Scientist: The target is a Zn-dependent hydroxyacylglutathione hydrolase from Paenibacillus, or possibly one domain of it: MTAREMHAQEVAMKAIDREELFILDVRNPSDFEEWKIEGRNFQLLNIPYFDLIDGVEEILDQIPSELEVLVVCAKEGSSIMVADMLAEQGRSVAYLKGGMKAGANILYR

The starting antibody Fv, numbered sequentially along each chain, is: VH: QVQLKQSGPGLVQPSQSLSITCTVSGFSLTDYIVHWVRQSPGKGLEWLGLIYPKGRTSYSPAFISRLSISEDNSKSQVFFKMNSLQADDTAIYFCARWRDEDFPGGLDYWGQGTSVTVSS VL: DIVMTQSQKFMSTTVGDRVSITCKASQNIGNNLAWYQQKPGQSPKLLIYSASSRHTGVPDRFTGSGSGTDFTLTISNMQSEDLADYFCQQSYIFPNITFGGGTKLEIK

Predicted structure:
């Protein structure tokens, strides 16, 4: 029940191969508006971490139970926290190693 | 340039209320938690409370009965009000922004502080 | 409340020295620790978050280490501008954060 680590190269390959991926972006609204990870078959949801500090129960109906959920933040601390909460609720979860900052050179393109 | 600029009175009579306005620039209150902390020689740094981007607040149990924090996003302002001040409330009062890029974080930018003296 | 103890209130040092400031938590706080620098008449400035991560613009001579209950801020190659108070702060019980009592560095 521990969230796995996913690297930006894997995300990029999933986008190229048109794999399904659900991305929960827990960055603040302005950072999400500026840029976000995209892929033809990716689903994106932005819920800032400060809305999730007390738990994820209220948003579970927005999180698919059949797809792996990739949680992302600017680096990785908030994403690990939220990913662990989702794993406790039975979701298959990963977090982006190094976050959006480390992955920008690979994923922005 | 992230800045937090504070205003408010420096000398307060016992039992009066303290009001401080923290005006922010270089970031939006819809993106960041803002904390209030005071510093005194006897007690050091003490956390007082915070306001979340959508206006929800949390207060230190020691201050919850006399502390109110609110905001006006259209003016980029956070408001701090503390009632019933006593001499041991003499301190420098700060607003500070909680770092957003990683958790656990820290208070990455602080206001200049408002020095408050409660005369007896 | 989680009590943060900085046992040394004052430390004297010289330029070029290596200085270690300690902070002890009253319970295991994982890596939920930040360090601040405060120069006379100024507001605190964030140096270290998550126990060992440097905030943007902080010189690499500042190193945070430790986890659990025992934490250390190390300043290698002390500079005259490093004269300041240093505070630790826990966020394990968020939002009710608590601070250490501080350590004042003095240059001989």
């Amino acid at each position: 029940m521990t969230a796995r680590e996913m690297h930006a190269q894997e995300v990029a390959m999933k986008a190229i191969d048109r794999e399904e991926l659900f991305i929960l972006d827990v960055r603040n609204p302005s950072d999400f508006e500026e840029w976000k990870i995209e892929g033809r078959n990716f689903q994106l949801l932005n819920i800032p971490y400060f809305d999730l500090i007390d738990g994820v129960e209220e948003i579970l109906d927005q999180i698919p139970s059949e797809l792996e959920v990739l949680v992302v933040c600017a680096k990785e601390g908030s994403s690990i926290m939220v990913a662990d909460m989702l794993a406790e609720q039975g979701r298959s979860v990963a977090y982006l190693k190094g976050g959006m900052k480390a992955g920008a050179n690979i994923l922005y393109r | 340039q992230v800045q937090l600029k504070q205003s408010g009175p420096g000398l307060v009579q016992p039992s009066q209320s303290l009001s401080i306005t923290c005006t922010v620039s270089g970031f939006s209150l819809t993106d960041y938690i803002v904390h209030w902390v005071r510093q005194s020689p006897g007690k050091g740094l003490e956390w007082l409370g915070l306001i979340y981007p959508k206006g929800r607040t949390s207060y230190s149990p020691a201050f919850i009965s006399r502390l109110s924090i609110s905001e006006d996003n259209s003016k980029s302002q956070v408001f701090f009000k503390m009632n019933s001040l006593q001499a041991d409330d003499t301190a420098i009062y700060f607003c500070a922004r909680w770092r957003d890029e990683d958790f656990p974080g820290g208070l990455d930018y602080w206001g200049q502080g408002t020095s408050v003296t409660v005369s007896s | 409340d989680i009590v943060m103890t900085q046992s040394q209130k004052f430390m004297s040092t010289t330029v070029g020295d290596r200085v270690s400031i300690t902070c002890k938590a009253s319970q295991n706080i994982g890596n939920n620790l930040a360090w601040y620098q405060q120069k006379p008449g100024q507001s605190p400035k964030l140096l270290i978050y998550s126990a060992s991560s440097r905030h943007t613009g902080v010189p690499d001579r500042f190193t945070g280490s430790g986890s659990g209950t025992d934490f250390t801020l190390t300043i290698s190659n002390m500079q005259s501008e490093d004269l300041a108070d240093y505070f630790c702060q826990q966020s394990y019980i968020f939002p009710n954060i608590t601070f250490g009592g501080g350590t004042k560095l003095e240059i001989k």

What is the site like?

Colleague: It spans helices and loops, with a polar patch around the target's Asn28 and Ser30, a hydrophobic stretch including Tyr49, Phe50, Ile53 and Met81, and charged residues such as Asp54, Lys75 and Lys101. All structures and outcomes here are computed, with no experiment behind them.

Scientist: Would a mutant with heavy-chain T30R and light-chain Y49V bind less well than the starting design?

Colleague: No, it is predicted to bind better, and becomes the parent sequence. In CDR-H1, Thr30 only grazes the target's Pro29 and Phe50, whereas the long, positive Arg30 hydrogen-bonds to Ser30 and forms a salt bridge with Glu33. The light-chain framework swap gives up a hydrogen bond to the target's Lys75. Arginine looks like the source of the gain, but the swaps come together.

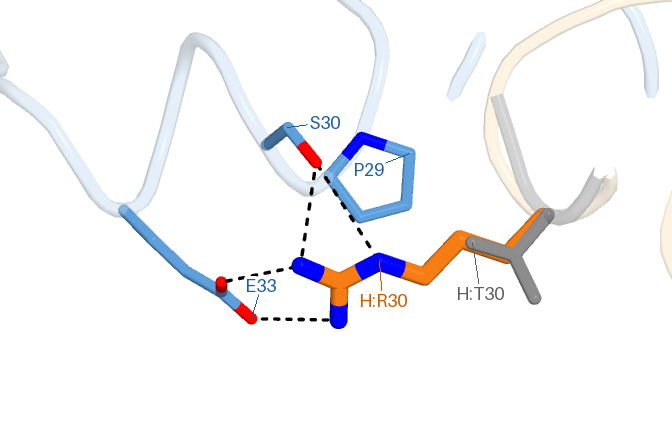
Heavy-chain T30R near Pro29, Ser30 and Glu33, with the old side chain gray, the new one orange and target residues blue. Each close-up shows one of several predicted models, with close polar atoms joined by dashes; some don't hold up in repeat predictions, and the text doesn't count them.

Scientist: Should I worry about heavy-chain Y52L with F103N?

Colleague: Yes, binding is predicted to worsen. In CDR-H2, Leu52 rests against the target's Ile53, which the tyrosine only brushes. In CDR-H3, Phe103 lies against the target's Tyr49, Gly77, Ser78 and Met81, but the small, polar asparagine keeps only Gly77 and Ser78. Losing that hydrophobic contact may be the cost.

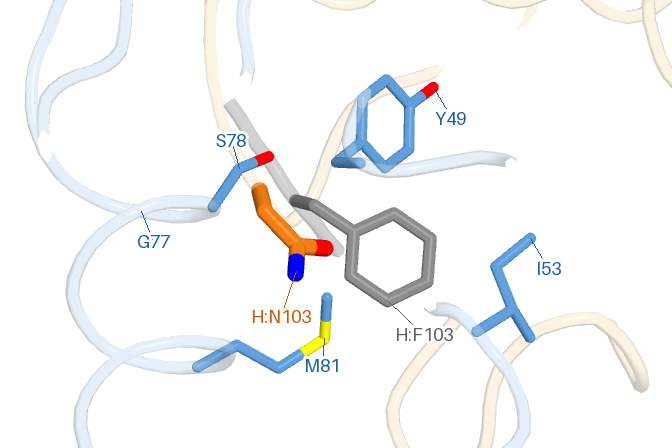
Heavy-chain F103N with the target's Tyr49, Ile53, Gly77, Ser78 and Met81.

Scientist: Evaluate heavy-chain D31Q: better binder, worse or equivalent?

Colleague: A far worse binder, by prediction. Asp31 in CDR-H1 sits against the target's Asn28 and hydrogen-bonds to both the side chain and backbone of Ser30. With the longer, neutral glutamine, no reliable binding pose emerges, suggesting that the short carboxylate is an anchor.

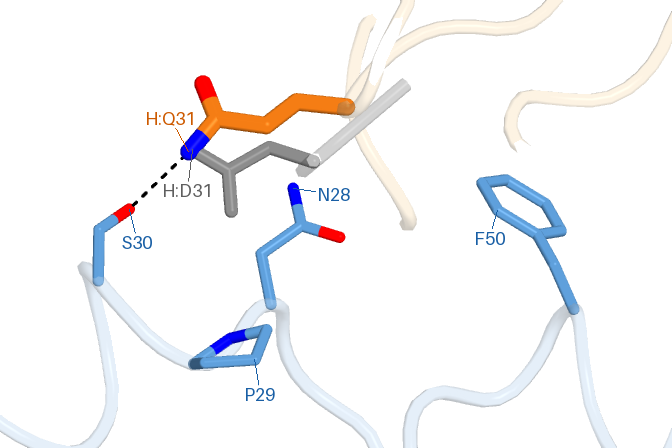
Heavy-chain D31Q with the target's Asn28, Pro29, Ser30 and Phe50.

Scientist: Were the binder to carry heavy-chain R30T and D100Q, how would it fare?

Colleague: Likely far worse than the parent sequence. The first swap removes the arginine that holds the target's Ser30 and Glu33. The second replaces CDR-H3's Asp100, which hydrogen-bonds to the target's Asn28 and touches Tyr49, despite lying near the target's like-charged Asp31. The mutant has no dependable pose, so its contacts cannot apportion the blame.

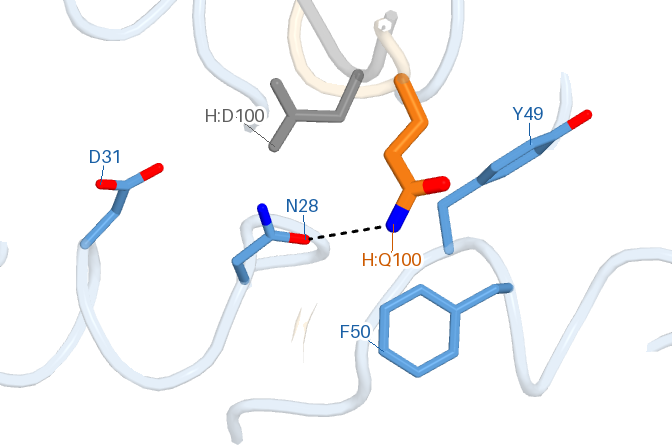
Heavy-chain D100Q with the target's Asn28, Asp31, Tyr49 and Phe50.

Scientist: Does heavy-chain D100S with F103Y enhance affinity?

Colleague: No, predicted affinity is diminished. Ser100 is probably too short to replace aspartate's hydrogen bond, and only skims the target's Asn28 and Tyr49. Tyr103, with its added hydroxyl, keeps the target's Ser78 and Met81 but loses Tyr49 and Gly77. Either loss could matter.

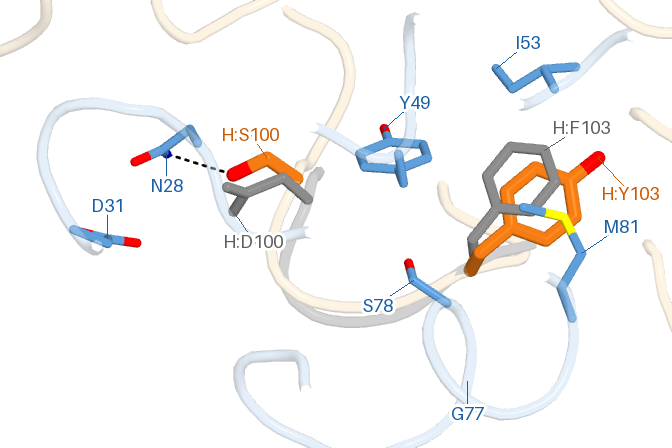
Heavy-chain F103Y and D100S with the target's Asn28, Asp31, Tyr49, Ile53, Gly77, Ser78 and Met81.

Scientist: Could you check whether heavy-chain W98Y with light-chain P95S gives the target a stronger partner?

Colleague: Yes, a stronger one in the model, and this mutant becomes the parent sequence. In CDR-H3, Trp98 hardly reaches the target's Tyr49, while the smaller Tyr98 settles against it. Light-chain position 95, in CDR-L3, makes no lasting contact either way. Heavy-chain Asp100 shifts its packing from the target's Tyr49 to Asn28, and heavy-chain Lys54 loses its salt bridge to Asp51. Better aromatic fit is plausible, though the serine could help indirectly.

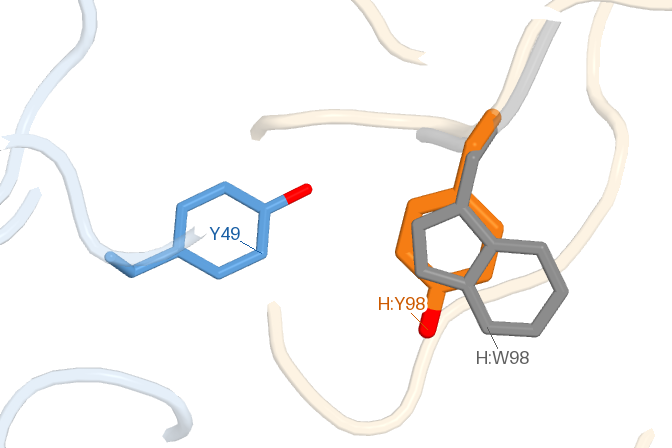
Heavy-chain W98Y beside the target's Tyr49.

Scientist: Would the heavy-chain D31E mutant bind less well than the parent sequence?

Colleague: Yes, it is expected to bind far less well. Glutamate keeps the charge and the hydrogen bonds to the target's Ser30, but its packing moves from Ser30 to Pro29. Heavy-chain Arg30 loses its bridge to Glu33, and heavy-chain Asp100 trades packing on Asn28 for Tyr49. Although heavy-chain Lys54 regains Asp51, the extra methylene seems to disturb the neighbors. Glutamine is longer too, so length probably matters here.

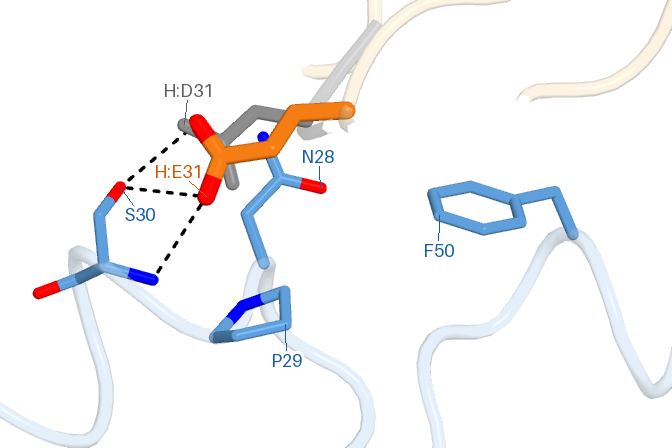
Heavy-chain D31E with the target's Asn28, Pro29, Ser30 and Phe50.

Scientist: Is heavy-chain P53S with Y98F a cause for concern?

Colleague: Yes, predicted binding falls sharply. In CDR-H2, Ser53 keeps proline's contact with the target's Phe50 and even adds a hydrogen bond to Asp51. Phe98, lacking the hydroxyl, scarcely meets the target's Tyr49, and heavy-chain Asp100 stops packing against Asn28. These changes hardly explain so large a drop, though losing proline's rigidity may contribute.

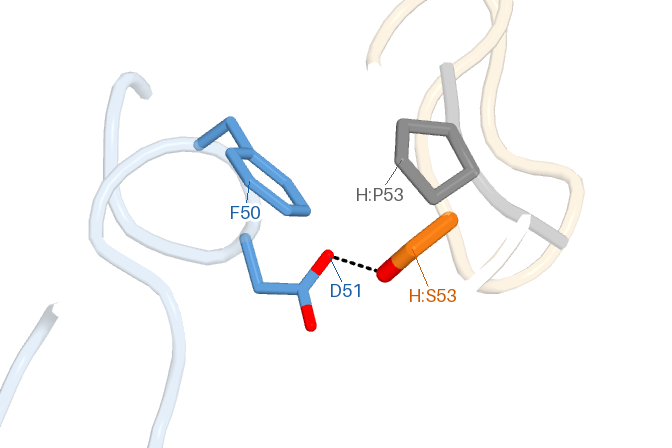
Heavy-chain P53S with the target's Phe50 and Asp51.

Scientist: How do you rate heavy-chain Y52L with Y98W: better, worse or equivalent?

Colleague: Far worse, as modelled. In the parent sequence, Tyr52 lies against the target's Phe50 and Tyr98 against its Tyr49. Leucine and tryptophan leave only glancing contacts, so the target's adjacent rings are both less well covered, which may explain the result. Heavy-chain Lys54 recovers its bridge to Asp51, but that does not rescue the mutant.

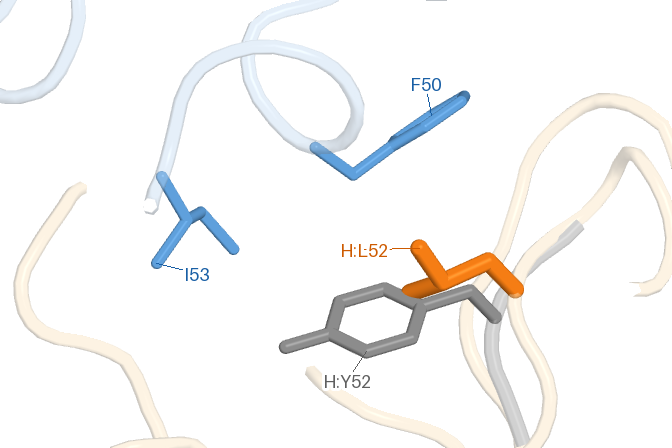
Heavy-chain Y52L with the target's Phe50 and Ile53.

Scientist: How would a binder carrying heavy-chain R99N fare?

Colleague: Likely better, and it becomes the parent sequence. Arg99 in CDR-H3 puts a positive charge near the target's Lys75. The neutral asparagine removes that pairing and only brushes the target's Tyr49, while heavy-chain Asp102 gains a salt bridge with Lys75. The benefit appears to come from relieving repulsion and letting a neighbor engage.

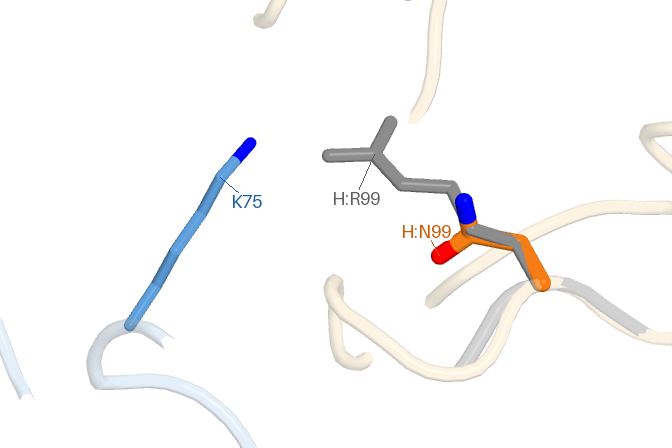
Heavy-chain R99N near the target's Lys75.

Scientist: Does the mutant with heavy-chain P53M and N99Y show enhanced affinity?

Colleague: No, computed affinity is greatly diminished. A flexible methionine replaces the proline against the target's Phe50, and a bulky ring replaces the asparagine near its Tyr49. No trustworthy pose results, so crowding or altered loop shape is only a guess.

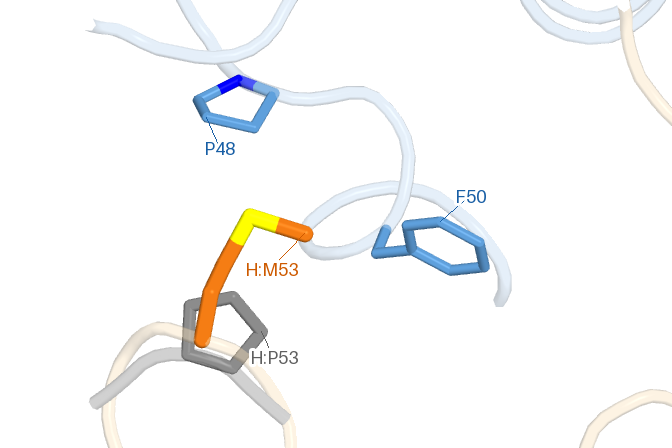
Heavy-chain P53M with the target's Pro48 and Phe50.

Scientist: Can you check whether heavy-chain D100Q alone makes a stronger partner?

Colleague: No, a weaker one is predicted. Glutamine removes the like-charge pairing with the target's Asp31 and rests against Asn28 and Tyr49, but loses the hydrogen bond to Asn28. That bond seems worth more than the repulsion costs, so removing a like charge does not always pay.

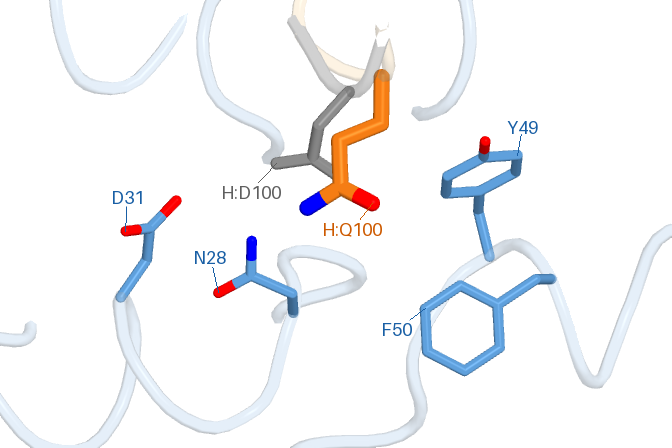
Heavy-chain D100Q with the target's Asn28, Asp31, Tyr49 and Phe50.

Scientist: Would heavy-chain D102W bind less well than the parent sequence?

Colleague: Yes, less well in the prediction. This CDR-H3 swap exchanges the salt bridge to the target's Lys75 for packing against it. Heavy-chain Glu101 adds packing and a backbone hydrogen bond with the same lysine, yet these apparently cannot replace the charge pair.

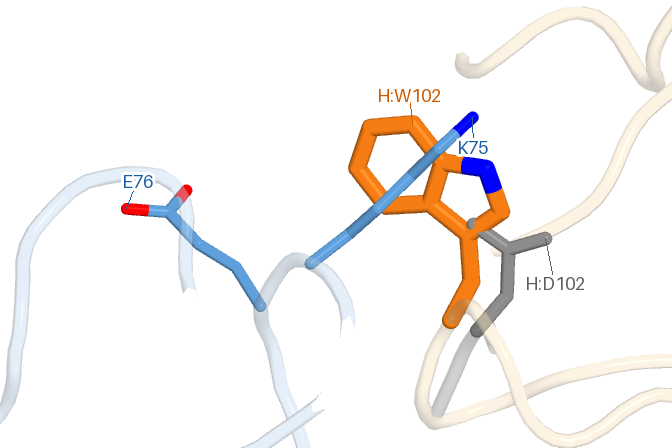
Heavy-chain D102W with the target's Lys75 and Glu76.

Scientist: Need I worry about heavy-chain F103Q?

Colleague: Yes, binding is predicted to worsen greatly. Glutamine still reaches the target's Tyr49, Gly77 and Ser78 but loses Met81, and heavy-chain Glu101 stops packing against Lys101. This single swap suggests that the patch needs a hydrophobic ring, which a polar amide cannot imitate.

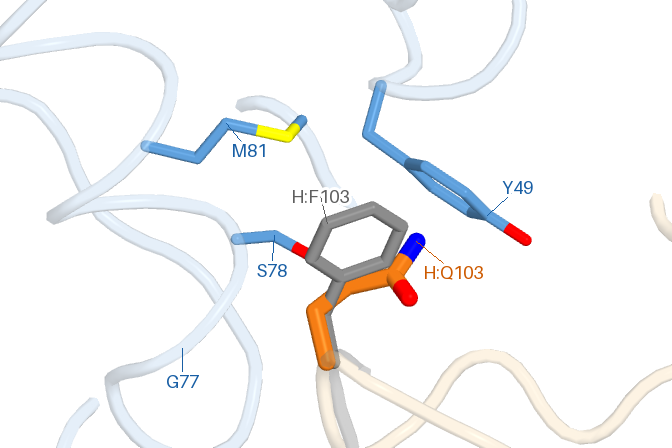
Heavy-chain F103Q with the target's Tyr49, Gly77, Ser78 and Met81.

Scientist: Evaluate heavy-chain Y52I with D100W: better, worse or equivalent?

Colleague: A much worse binder, computationally. Ile52 keeps the contact with the target's Phe50. Trp100 spreads over the target's Tyr49, Phe50 and Ile53 but abandons the hydrogen bond to Asn28, and heavy-chain Glu101 again loses its packing against Lys101. The lost bond fits the serine and glutamine results, though the isoleucine may share the blame.

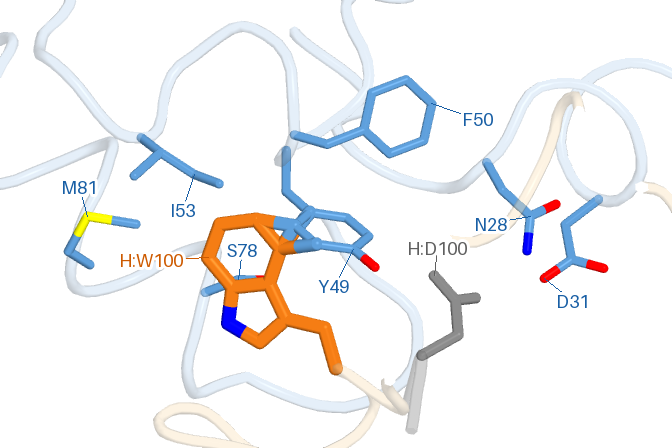
Heavy-chain D100W with the target's Asn28, Asp31, Tyr49, Phe50, Ile53, Ser78 and Met81.

Scientist: Were the binder to carry heavy-chain Y98Q, how would it compare?

Colleague: Likely worse than the parent sequence. Glutamine makes only faint contact with the target's Tyr49. Heavy-chain Ile33 and Asp100 pick up contact with that ring, while heavy-chain Phe103 loses Gly77. Phenylalanine and tryptophan also fall short of Tyr49, so tyrosine's particular shape seems to suit this spot.

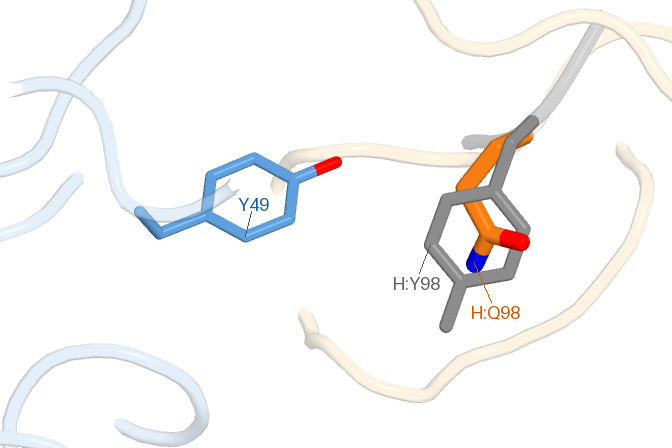
Heavy-chain Y98Q beside the target's Tyr49.

Scientist: Is affinity enhanced by heavy-chain R30P with D102E?

Colleague: No, it is predicted to be much diminished. Glu102 preserves the salt bridge to the target's Lys75, but Pro30 loses arginine's links to Ser30 and Glu33. Heavy-chain Asp31 also loses part of its hold on Ser30, and heavy-chain Tyr98 slips off Tyr49. New hydrogen bonds elsewhere do not compensate. Proline distorting CDR-H1 is the likelier cause, though it is not isolated.

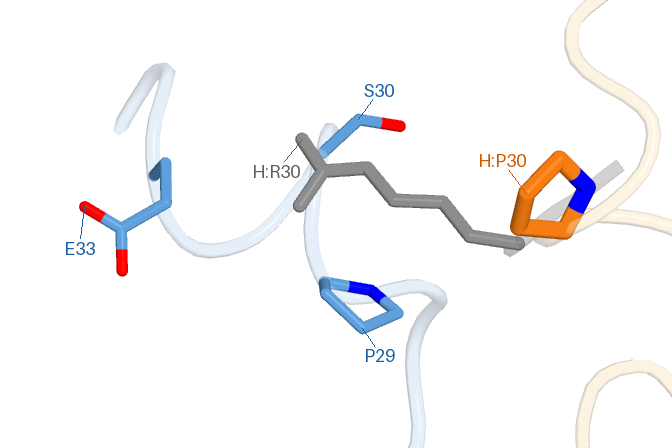
Heavy-chain R30P with the target's Pro29, Ser30 and Glu33.

Scientist: Could you check whether heavy-chain P53L with F103Y makes a stronger partner?

Colleague: No, a far weaker one is expected. The swaps replace the proline against the target's Phe50 and the phenylalanine against Tyr49, Gly77, Ser78 and Met81, and no convincing pose remains. The earlier Tyr103 mutant keeps a pose, whereas the Met53 mutant does not, which casts suspicion on a larger residue at position 53.

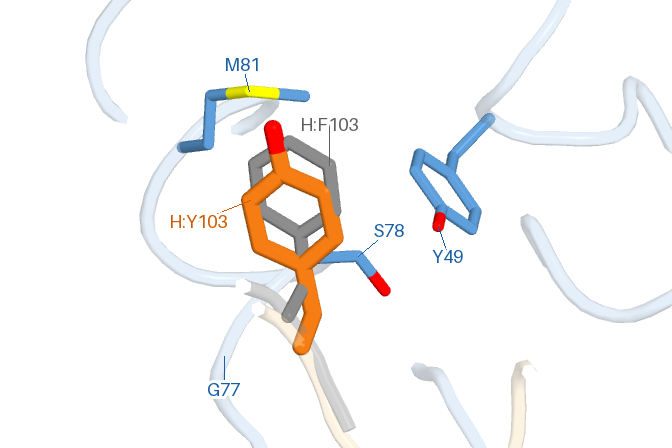
Heavy-chain F103Y with the target's Tyr49, Gly77, Ser78 and Met81.

Scientist: Which design is best overall?

Colleague: The one carrying heavy-chain T30R, W98Y and R99N with light-chain Y49V and P95S. It is predicted to bind far better than the starting design, with a confidently modelled interface: VH: QVQLKQSGPGLVQPSQSLSITCTVSGFSLRDYIVHWVRQSPGKGLEWLGLIYPKGRTSYSPAFISRLSISEDNSKSQVFFKMNSLQADDTAIYFCARYNDEDFPGGLDYWGQGTSVTVSS VL: DIVMTQSQKFMSTTVGDRVSITCKASQNIGNNLAWYQQKPGQSPKLLIVSASSRHTGVPDRFTGSGSGTDFTLTISNMQSEDLADYFCQQSYIFSNITFGGGTKLEIK

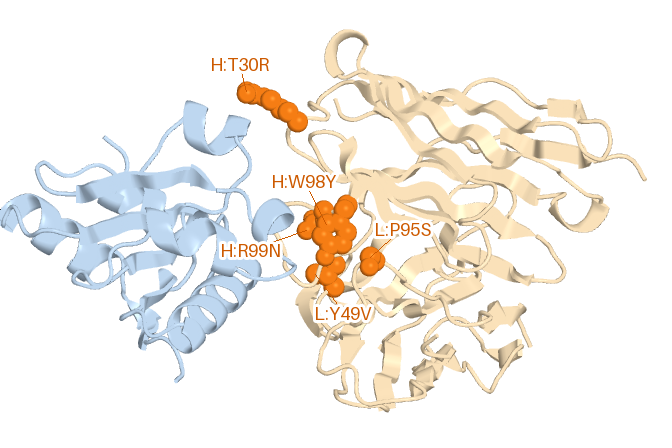
The final complex, with the target pale blue, the binder pale orange and side chains that differ from the start as orange spheres.

Scientist: So what does this target want from a binder?

Colleague: At the target's Asn28, Ser30 and Glu33, the predictions favor precise polar partners: heavy-chain Arg30, and short aspartates at heavy-chain 31 and 100. Over the hydrophobic stretch they favor rings, with heavy-chain Phe103 reaching Tyr49 and Met81, Tyr98 against Tyr49, and Tyr52 and Pro53 against Phe50, though the evidence for those last two comes from paired swaps. Near the target's Lys75, they favor an acid at heavy-chain 102 and a small neutral residue at 99.

Other contacts are present but untested: heavy-chain Ile33 with the target's Phe50, heavy-chain Arg56 with Asp54, heavy-chain Glu101 with Lys101, and light-chain Phe94 with Ile53.

The predictions argue against lengthening heavy-chain Asp31, putting a positive charge near the target's Lys75, replacing the binder's contacting rings with polar side chains, or trading the bonds to the target's Asn28 and Lys75 for bulk.